Nanobody substitutions against a hemerythrin-like protein

The target is a hemerythrin-like domain-containing protein from Thioalkalivibrio.

Target sequence: MPYLAWSDELDTHIPELDAQHRVMIEHVNRLAAAASSGSSRQIREAMAALADCVRQHFAFEERVLEMIDFAGLEEHRQTHRNILAELDDYRARLETASPAEAEELVDTLGPWVVEHIRHDDVDFGPTVREWLRDAAPPNDPFRQLVGDS

Starting nanobody, numbered sequentially along the chain: QVQLQESGGGLVQPGGSLRLSCAASGFTLGMSNMSWVRQAPGEGREWVSYISTGRGRTYYADSVKGRFTIARDNVKNTLYLLMDSLKSDDTAVYYCARKKTELRSYKGDMDFAVWGQGTQVTVSS

Predicted complex (target, then binder):
Amino acid sequence: MPYLAWSDELDTHIPELDAQHRVMIEHVNRLAAAASSGSSRQIREAMAALADCVRQHFAFEERVLEMIDFAGLEEHRQTHRNILAELDDYRARLETASPAEAEELVDTLGPWVVEHIRHDDVDFGPTVREWLRDAAPPNDPFRQLVGDS
Amino acid sequence: QVQLQESGGGLVQPGGSLRLSCAASGFTLGMSNMSWVRQAPGEGREWVSYISTGRGRTYYADSVKGRFTIARDNVKNTLYLLMDSLKSDDTAVYYCARKKTELRSYKGDMDFAVWGQGTQVTVSS
Repeated sequence: MPYLAWSDELDTHIPELDAQHRVMIEHVNRLAAAASSGSSRQIREAMAALADCVRQHFAFEERVLEMIDFAGLEEHRQTHRNILAELDDYRARLETASPAEAEELVDTLGPWVVEHIRHDDVDFGPTVREWLRDAAPPNDPFRQLVGDS
Repeated sequence: QVQLQESGGGLVQPGGSLRLSCAASGFTLGMSNMSWVRQAPGEGREWVSYISTGRGRTYYADSVKGRFTIARDNVKNTLYLLMDSLKSDDTAVYYCARKKTELRSYKGDMDFAVWGQGTQVTVSS
């Protein structure tokens, strides 16, 4: 059984966004497994992969919001910067943690990821879906970007 | 419309047992870190027990270790506190609570996002 399982309540119905959120959960699960193994190397590798995944995902979100001229774009960018700073601190703590401390630190990660995913749907999900329905032409590159054929 | 509703409290004799329940709605318990917290008359709130997301690692305050058991039923979306060998010092209002989703949070802190209304446990001497 995975550490964190996908639930339909996380679905934004924006295909590429949903796909990236699932990948992010997979990385959380890999880190949890690494923490349980007690291997410092596996923890370090899994954490680096998760951090890369989060950073790439945030860049994707910002590109999506920029393309539709989302009014809250700068606030969303600032939130992402704050989150990445928290993640850097988390990585530093994890690198010096005992095995027991590492497992405790990983316990904070699941709810943190889930809250981010829920926030996306509340914050900009409706606006992106409305753009696709009402504003985007059938062949608009934006549709291809978010996985809407 | 996130809600937590405790039940199962009551009057019990020393050495007795109770099972507290906390029904959750509006969120998935298995994706949250959850705690039981209690407040005795005239006292501040005291952390009692914690269960983590995912695999459900459990932790207890020293005052209740070996006597209390936290458990989660993901199908019913319900949290439990099984209390055995109750003492008069366990008399309190018991709350279930959902932890805030901060990366610096830990099992024993009192930093909670959502609280229930509480259920009274009274252990008569």

All structures and binding outcomes here come from computation rather than measurement.

The first design makes the substitution T28Y in the nanobody's CDR1, where threonine hydrogen-bonds to target E9. Predicted binding is much weaker, so the starting sequence remains the parent. The variant cannot be placed reliably, perhaps because tyrosine is too long to make the same bond.

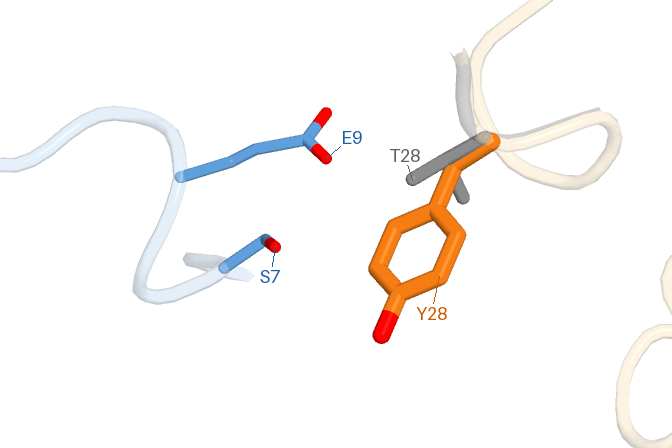
T28Y overlaid on the parent's pose near target S7 and E9, with the old side chain gray, the new one orange and target residues blue. Dashes in these pictures mark polar contacts in a single prediction; the text follows the consensus of the predictions, so the two can differ.

Next comes T53A+L103N. In CDR2, T53 rests against target Y3 and P111, while L103 in CDR3 nestles among target E86, L87, Y90, L109 and W112. Computed binding drops sharply, leaving no dependable pose. Polar asparagine probably suits that largely hydrophobic patch poorly, though trimming T53 may also hurt.

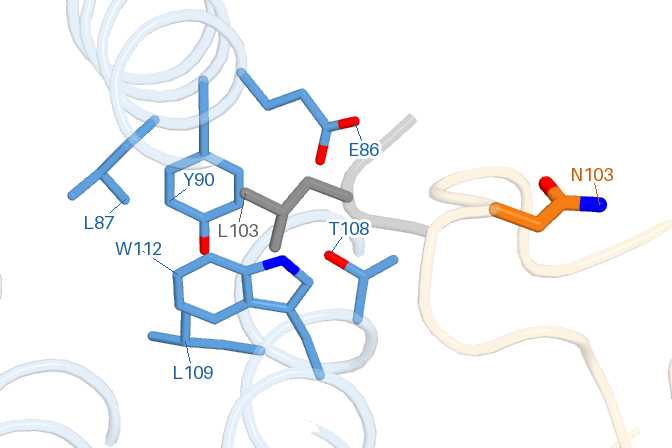
L103N overlaid on the parent's pose, among target L87, Y90, L109 and W112.

M31Y replaces a CDR1 methionine lying against target S7 and V114. The modelled interface improves greatly, and this design becomes the parent. Y31 contacts target L4, E9, L10 and V114, and hydrogen-bonds to the S7 side chain and the backbone of A5 and S7. Tyrosine seems to suit this site by offering a broad ring to the hydrophobic residues and a hydroxyl to the adjoining loop.

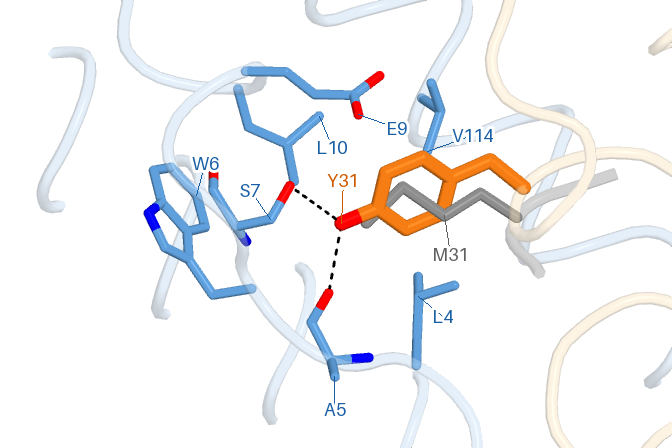
M31Y beside target L4, A5, S7, E9, L10 and V114.

S52R+Y106R changes a CDR2 serine that sits against target D107 and a CDR3 tyrosine that grazes target E104. Predicted binding is far weaker. R52 forms salt bridges with target E103 and D107, and binder R98 gains one with E115, but R106 finds no steady partner. Binder R57 also loses its bridge to D107, suggesting that neighboring arginines compete for the acidic patch.

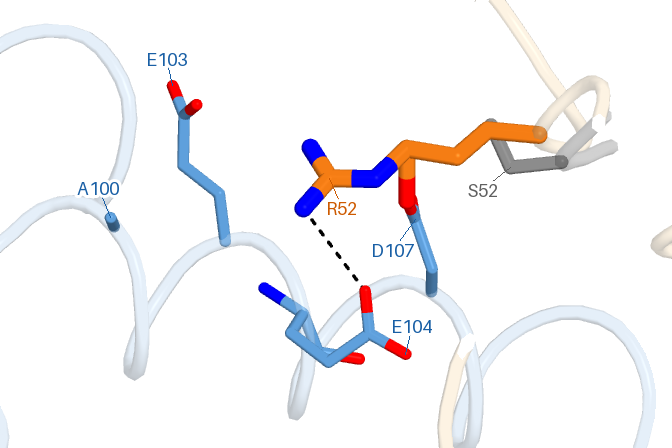
S52R near target E103, E104 and D107.

In G54L, leucine replaces a CDR2 glycine that only brushes target Y3. The modelled interface deteriorates badly, and the new contacts are uncertain. The loop may need glycine's small size or backbone freedom.

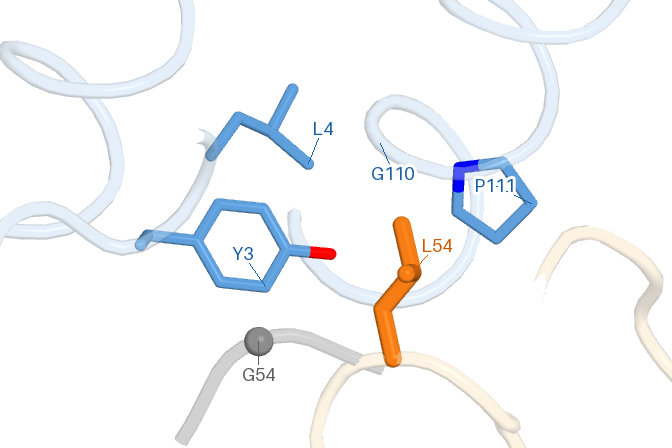
G54L beside target Y3, L4, G110 and P111.

T28I+L103I alters both the threonine bonded to target E9 and the leucine in the hydrophobic patch. Computed binding goes down steeply. I28 still touches E9 but cannot form the side-chain hydrogen bond. I103 keeps target E86, Y90 and W112, yet loses L87, T108 and L109, along with its backbone hydrogen bonds to E86 and R93. Binder Y31 also loosens its hold on target S7 and E9. Isoleucine's branch near the backbone may fit the patch poorly, but either substitution could be responsible.

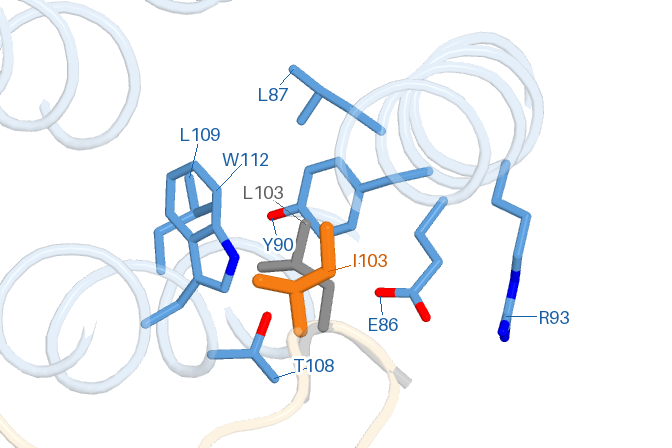
L103I among target E86, L87, Y90, R93, L109 and W112.

G54Y puts an aromatic ring in place of the glycine near target Y3. Predicted binding is weaker. Y54 reaches target Y3, A32, E103 and V106 and adds hydrogen bonds to A32, S36 and D107, while binder T28 and N33 lose packing against target E9 and P111, respectively. The contacts alone do not explain the decline; as with leucine, replacing glycine may strain the loop.

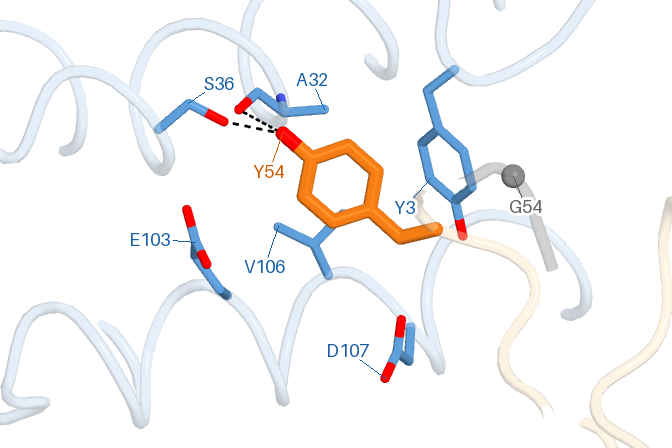
G54Y with the parent overlaid on the new pose, near target Y3, A32, S36 and D107.

G26K+L103V changes a CDR1 glycine at the edge of target R118 and shortens the leucine beside target Y90 and W112. The result is a large fall in computed binding, with no trustworthy pose. Valine may be too short to fill the patch, and lysine may be repelled by R118.

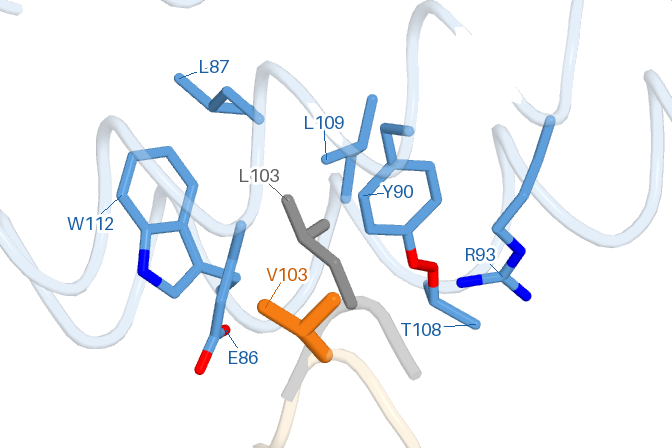
L103V among target L87, Y90, L109 and W112.

S52R now appears alone, replacing the serine against target D107. Predicted binding is much weaker, and the nanobody's placement is unresolved. Arginine here is thus unfavorable even without Y106R, probably because crowding outweighs its attraction to the acidic surface.

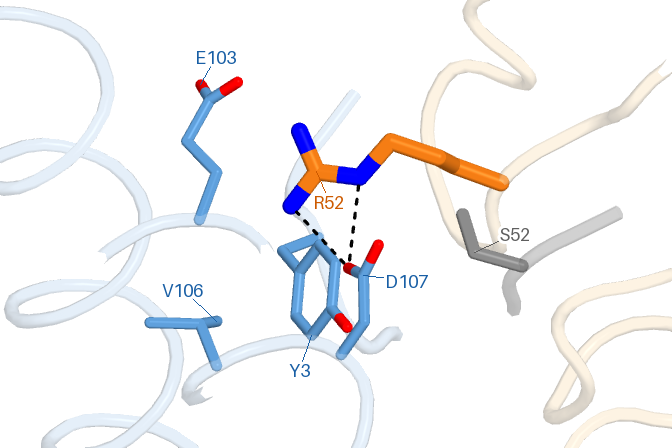
S52R beside target Y3, E103, V106 and D107.

E102Y swaps out a CDR3 glutamate in light contact with target E86 and T108. The modelled interface deteriorates severely. There is no reliable structure to explain why, though a bulky ring could disturb the seating of neighboring binder L103.

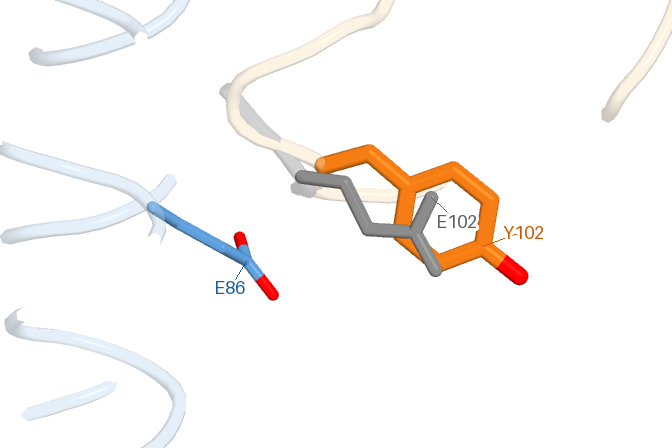
E102Y near target E86.

L103I+R104L changes the leucine in the hydrophobic patch and the adjacent arginine, which forms a salt bridge with target D89. Computed binding falls far below the parent's, and the pose is uncertain. Leucine cannot keep that salt bridge, a loss that may compound a poorer fit at position 103.

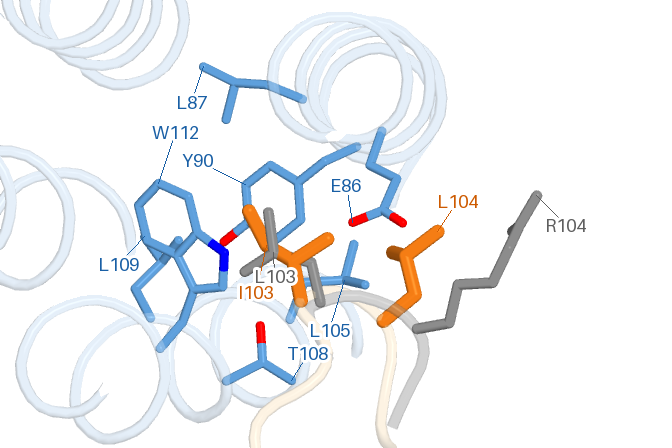
L103I+R104L with target E86, L87, Y90, L109 and W112.

L103V+S105N alters the same leucine together with a CDR3 serine that skims target T108. Predicted binding is again far weaker, with no settled arrangement to inspect. Every replacement of L103 has accompanied a large loss, which points to a need for leucine's shape, although none is tested alone.

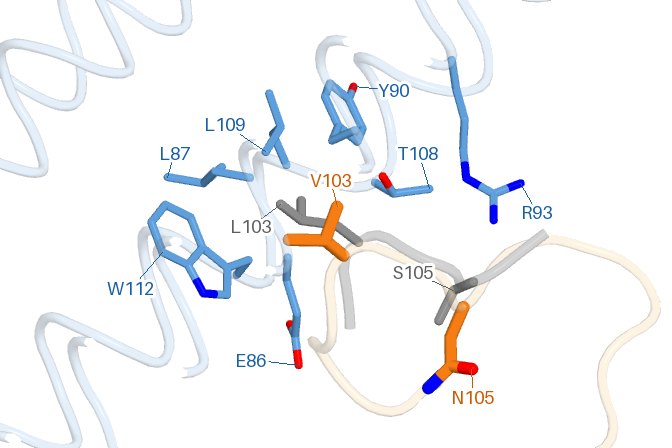
L103V+S105N with target Y90, R93, T108 and W112.

In S32Y+T101A, the CDR1 serine being replaced just reaches target P111, and the CDR3 threonine lies against target P111 and E115. Computed binding goes up, making this the new parent. Y32 leans on E115 and hydrogen-bonds to it, while A101 keeps the threonine's partners, though binder T28 and N33 lose some packing. Tyrosine's reach plausibly helps, and alanine may make room for it, but their contributions are not separated.

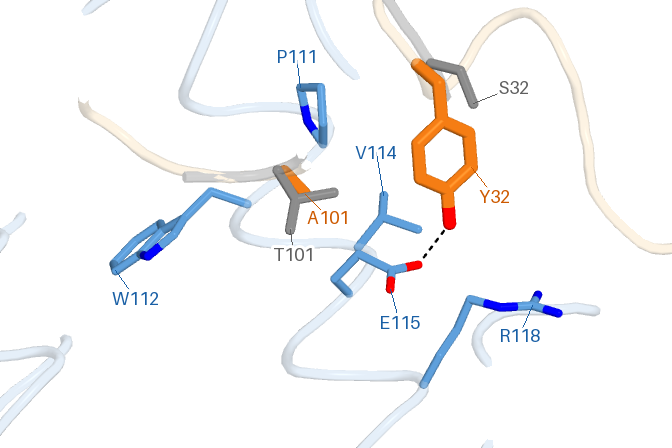
S32Y+T101A beside target P111, W112, V114, E115 and R118.

Y31F+R104P removes the hydroxyl from the tyrosine bonded to target A5 and S7, and replaces the arginine paired with target D89. The modelled interface deteriorates greatly, and no pose is convincing. Proline gives up the charge and constrains the backbone next to binder L103, which could be costly, as could the missing hydroxyl.

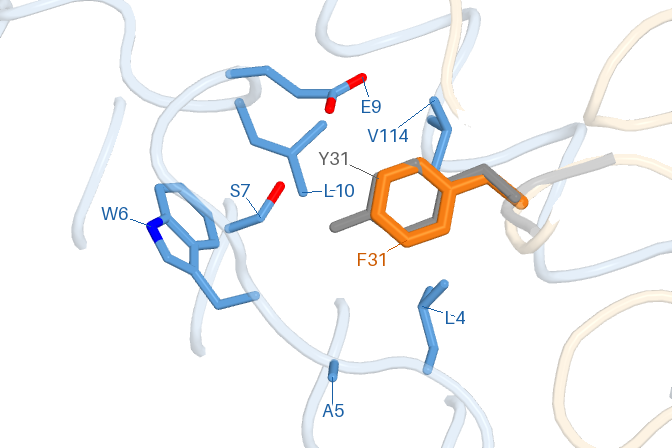
Y31F overlaid on the parent's pose, near target L4, A5, S7 and L10.

Y31F+K107P combines the same hydroxyl removal with replacement of a CDR3 lysine that forms a salt bridge with target E104. Predicted binding is about the same, and the parent is retained. F31 loses the hydrogen bonds but stays against target L4, S7, E9, L10 and V114, while P107 makes no lasting contact. The ring therefore seems to do most of the work at position 31, and R104P looks the likelier cause of the previous loss.

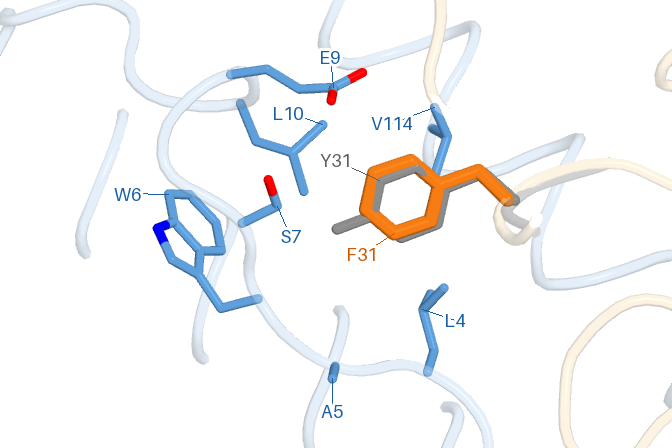
Y31F among target L4, S7, E9, L10 and V114.

G26F+Y32S replaces a glycine whose backbone now hydrogen-bonds to target R118 and reverts the tyrosine bonded to target E115. Computed binding goes down. F26 has no stable target partner, and S32 only grazes target P111. This fits a useful role for Y32, though losing the bond to R118 may matter too.

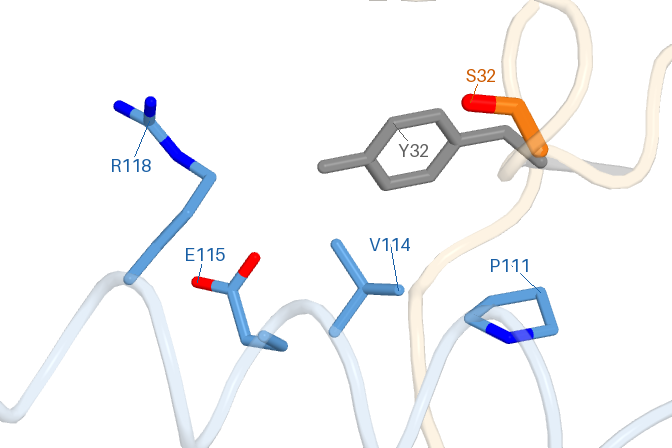
Y32S near target P111, V114, E115 and R118.

E102T+K107P changes the glutamate at the fringe of target E86 and T108 and the lysine paired with target E104. Predicted binding is stronger, and both substitutions are kept. T102 and P107 make only glancing contact with those same residues. Binder Y59 gains a hydrogen bond to E104, while binder R104 comes close to the like-charged target R93. Removing a negative charge near E86 may ease repulsion, and Y59 may offset the lost salt bridge, but neither substitution can be credited alone.

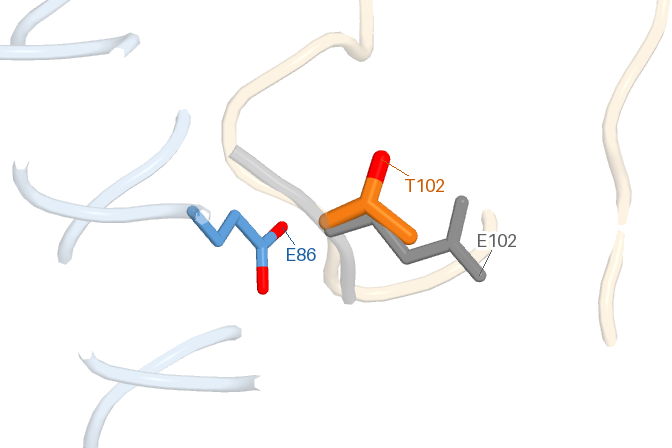
E102T near target E86.

The best design overall is M31Y+S32Y+T101A+E102T+K107P, with a confidently modelled interface and much stronger predicted binding than the start.

Final sequence: QVQLQESGGGLVQPGGSLRLSCAASGFTLGYYNMSWVRQAPGEGREWVSYISTGRGRTYYADSVKGRFTIARDNVKNTLYLLMDSLKSDDTAVYYCARKKATLRSYPGDMDFAVWGQGTQVTVSS

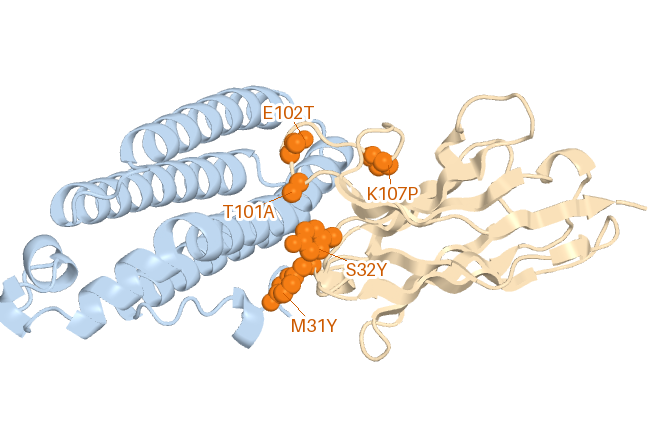
The final complex, with the target pale blue, the nanobody pale orange and side chains that differ from the start as orange spheres.

Against this target, the predictions favor two anchors on the binder: an aromatic ring at position 31, facing target L4, L10 and V114, and leucine at 103, among target L87, Y90, L109 and W112. Polar contacts surround them, from binder T28 to target E9, S52 and R57 to the acidic E103 and D107 patch, and R104 to D89. The models also prefer tyrosine at 32 with alanine at 101, both beside target E115, and a small neutral threonine at 102 together with proline at 107.

The predictions argue against bulky replacements at binder positions 52 and 54 and against tyrosine at 28 or 102. Less directly, since the evidence comes from paired substitutions, they also discourage replacing L103 or R104. Extra contacts or a complementary charge appear to help only when the side chain fits without disturbing its neighbors.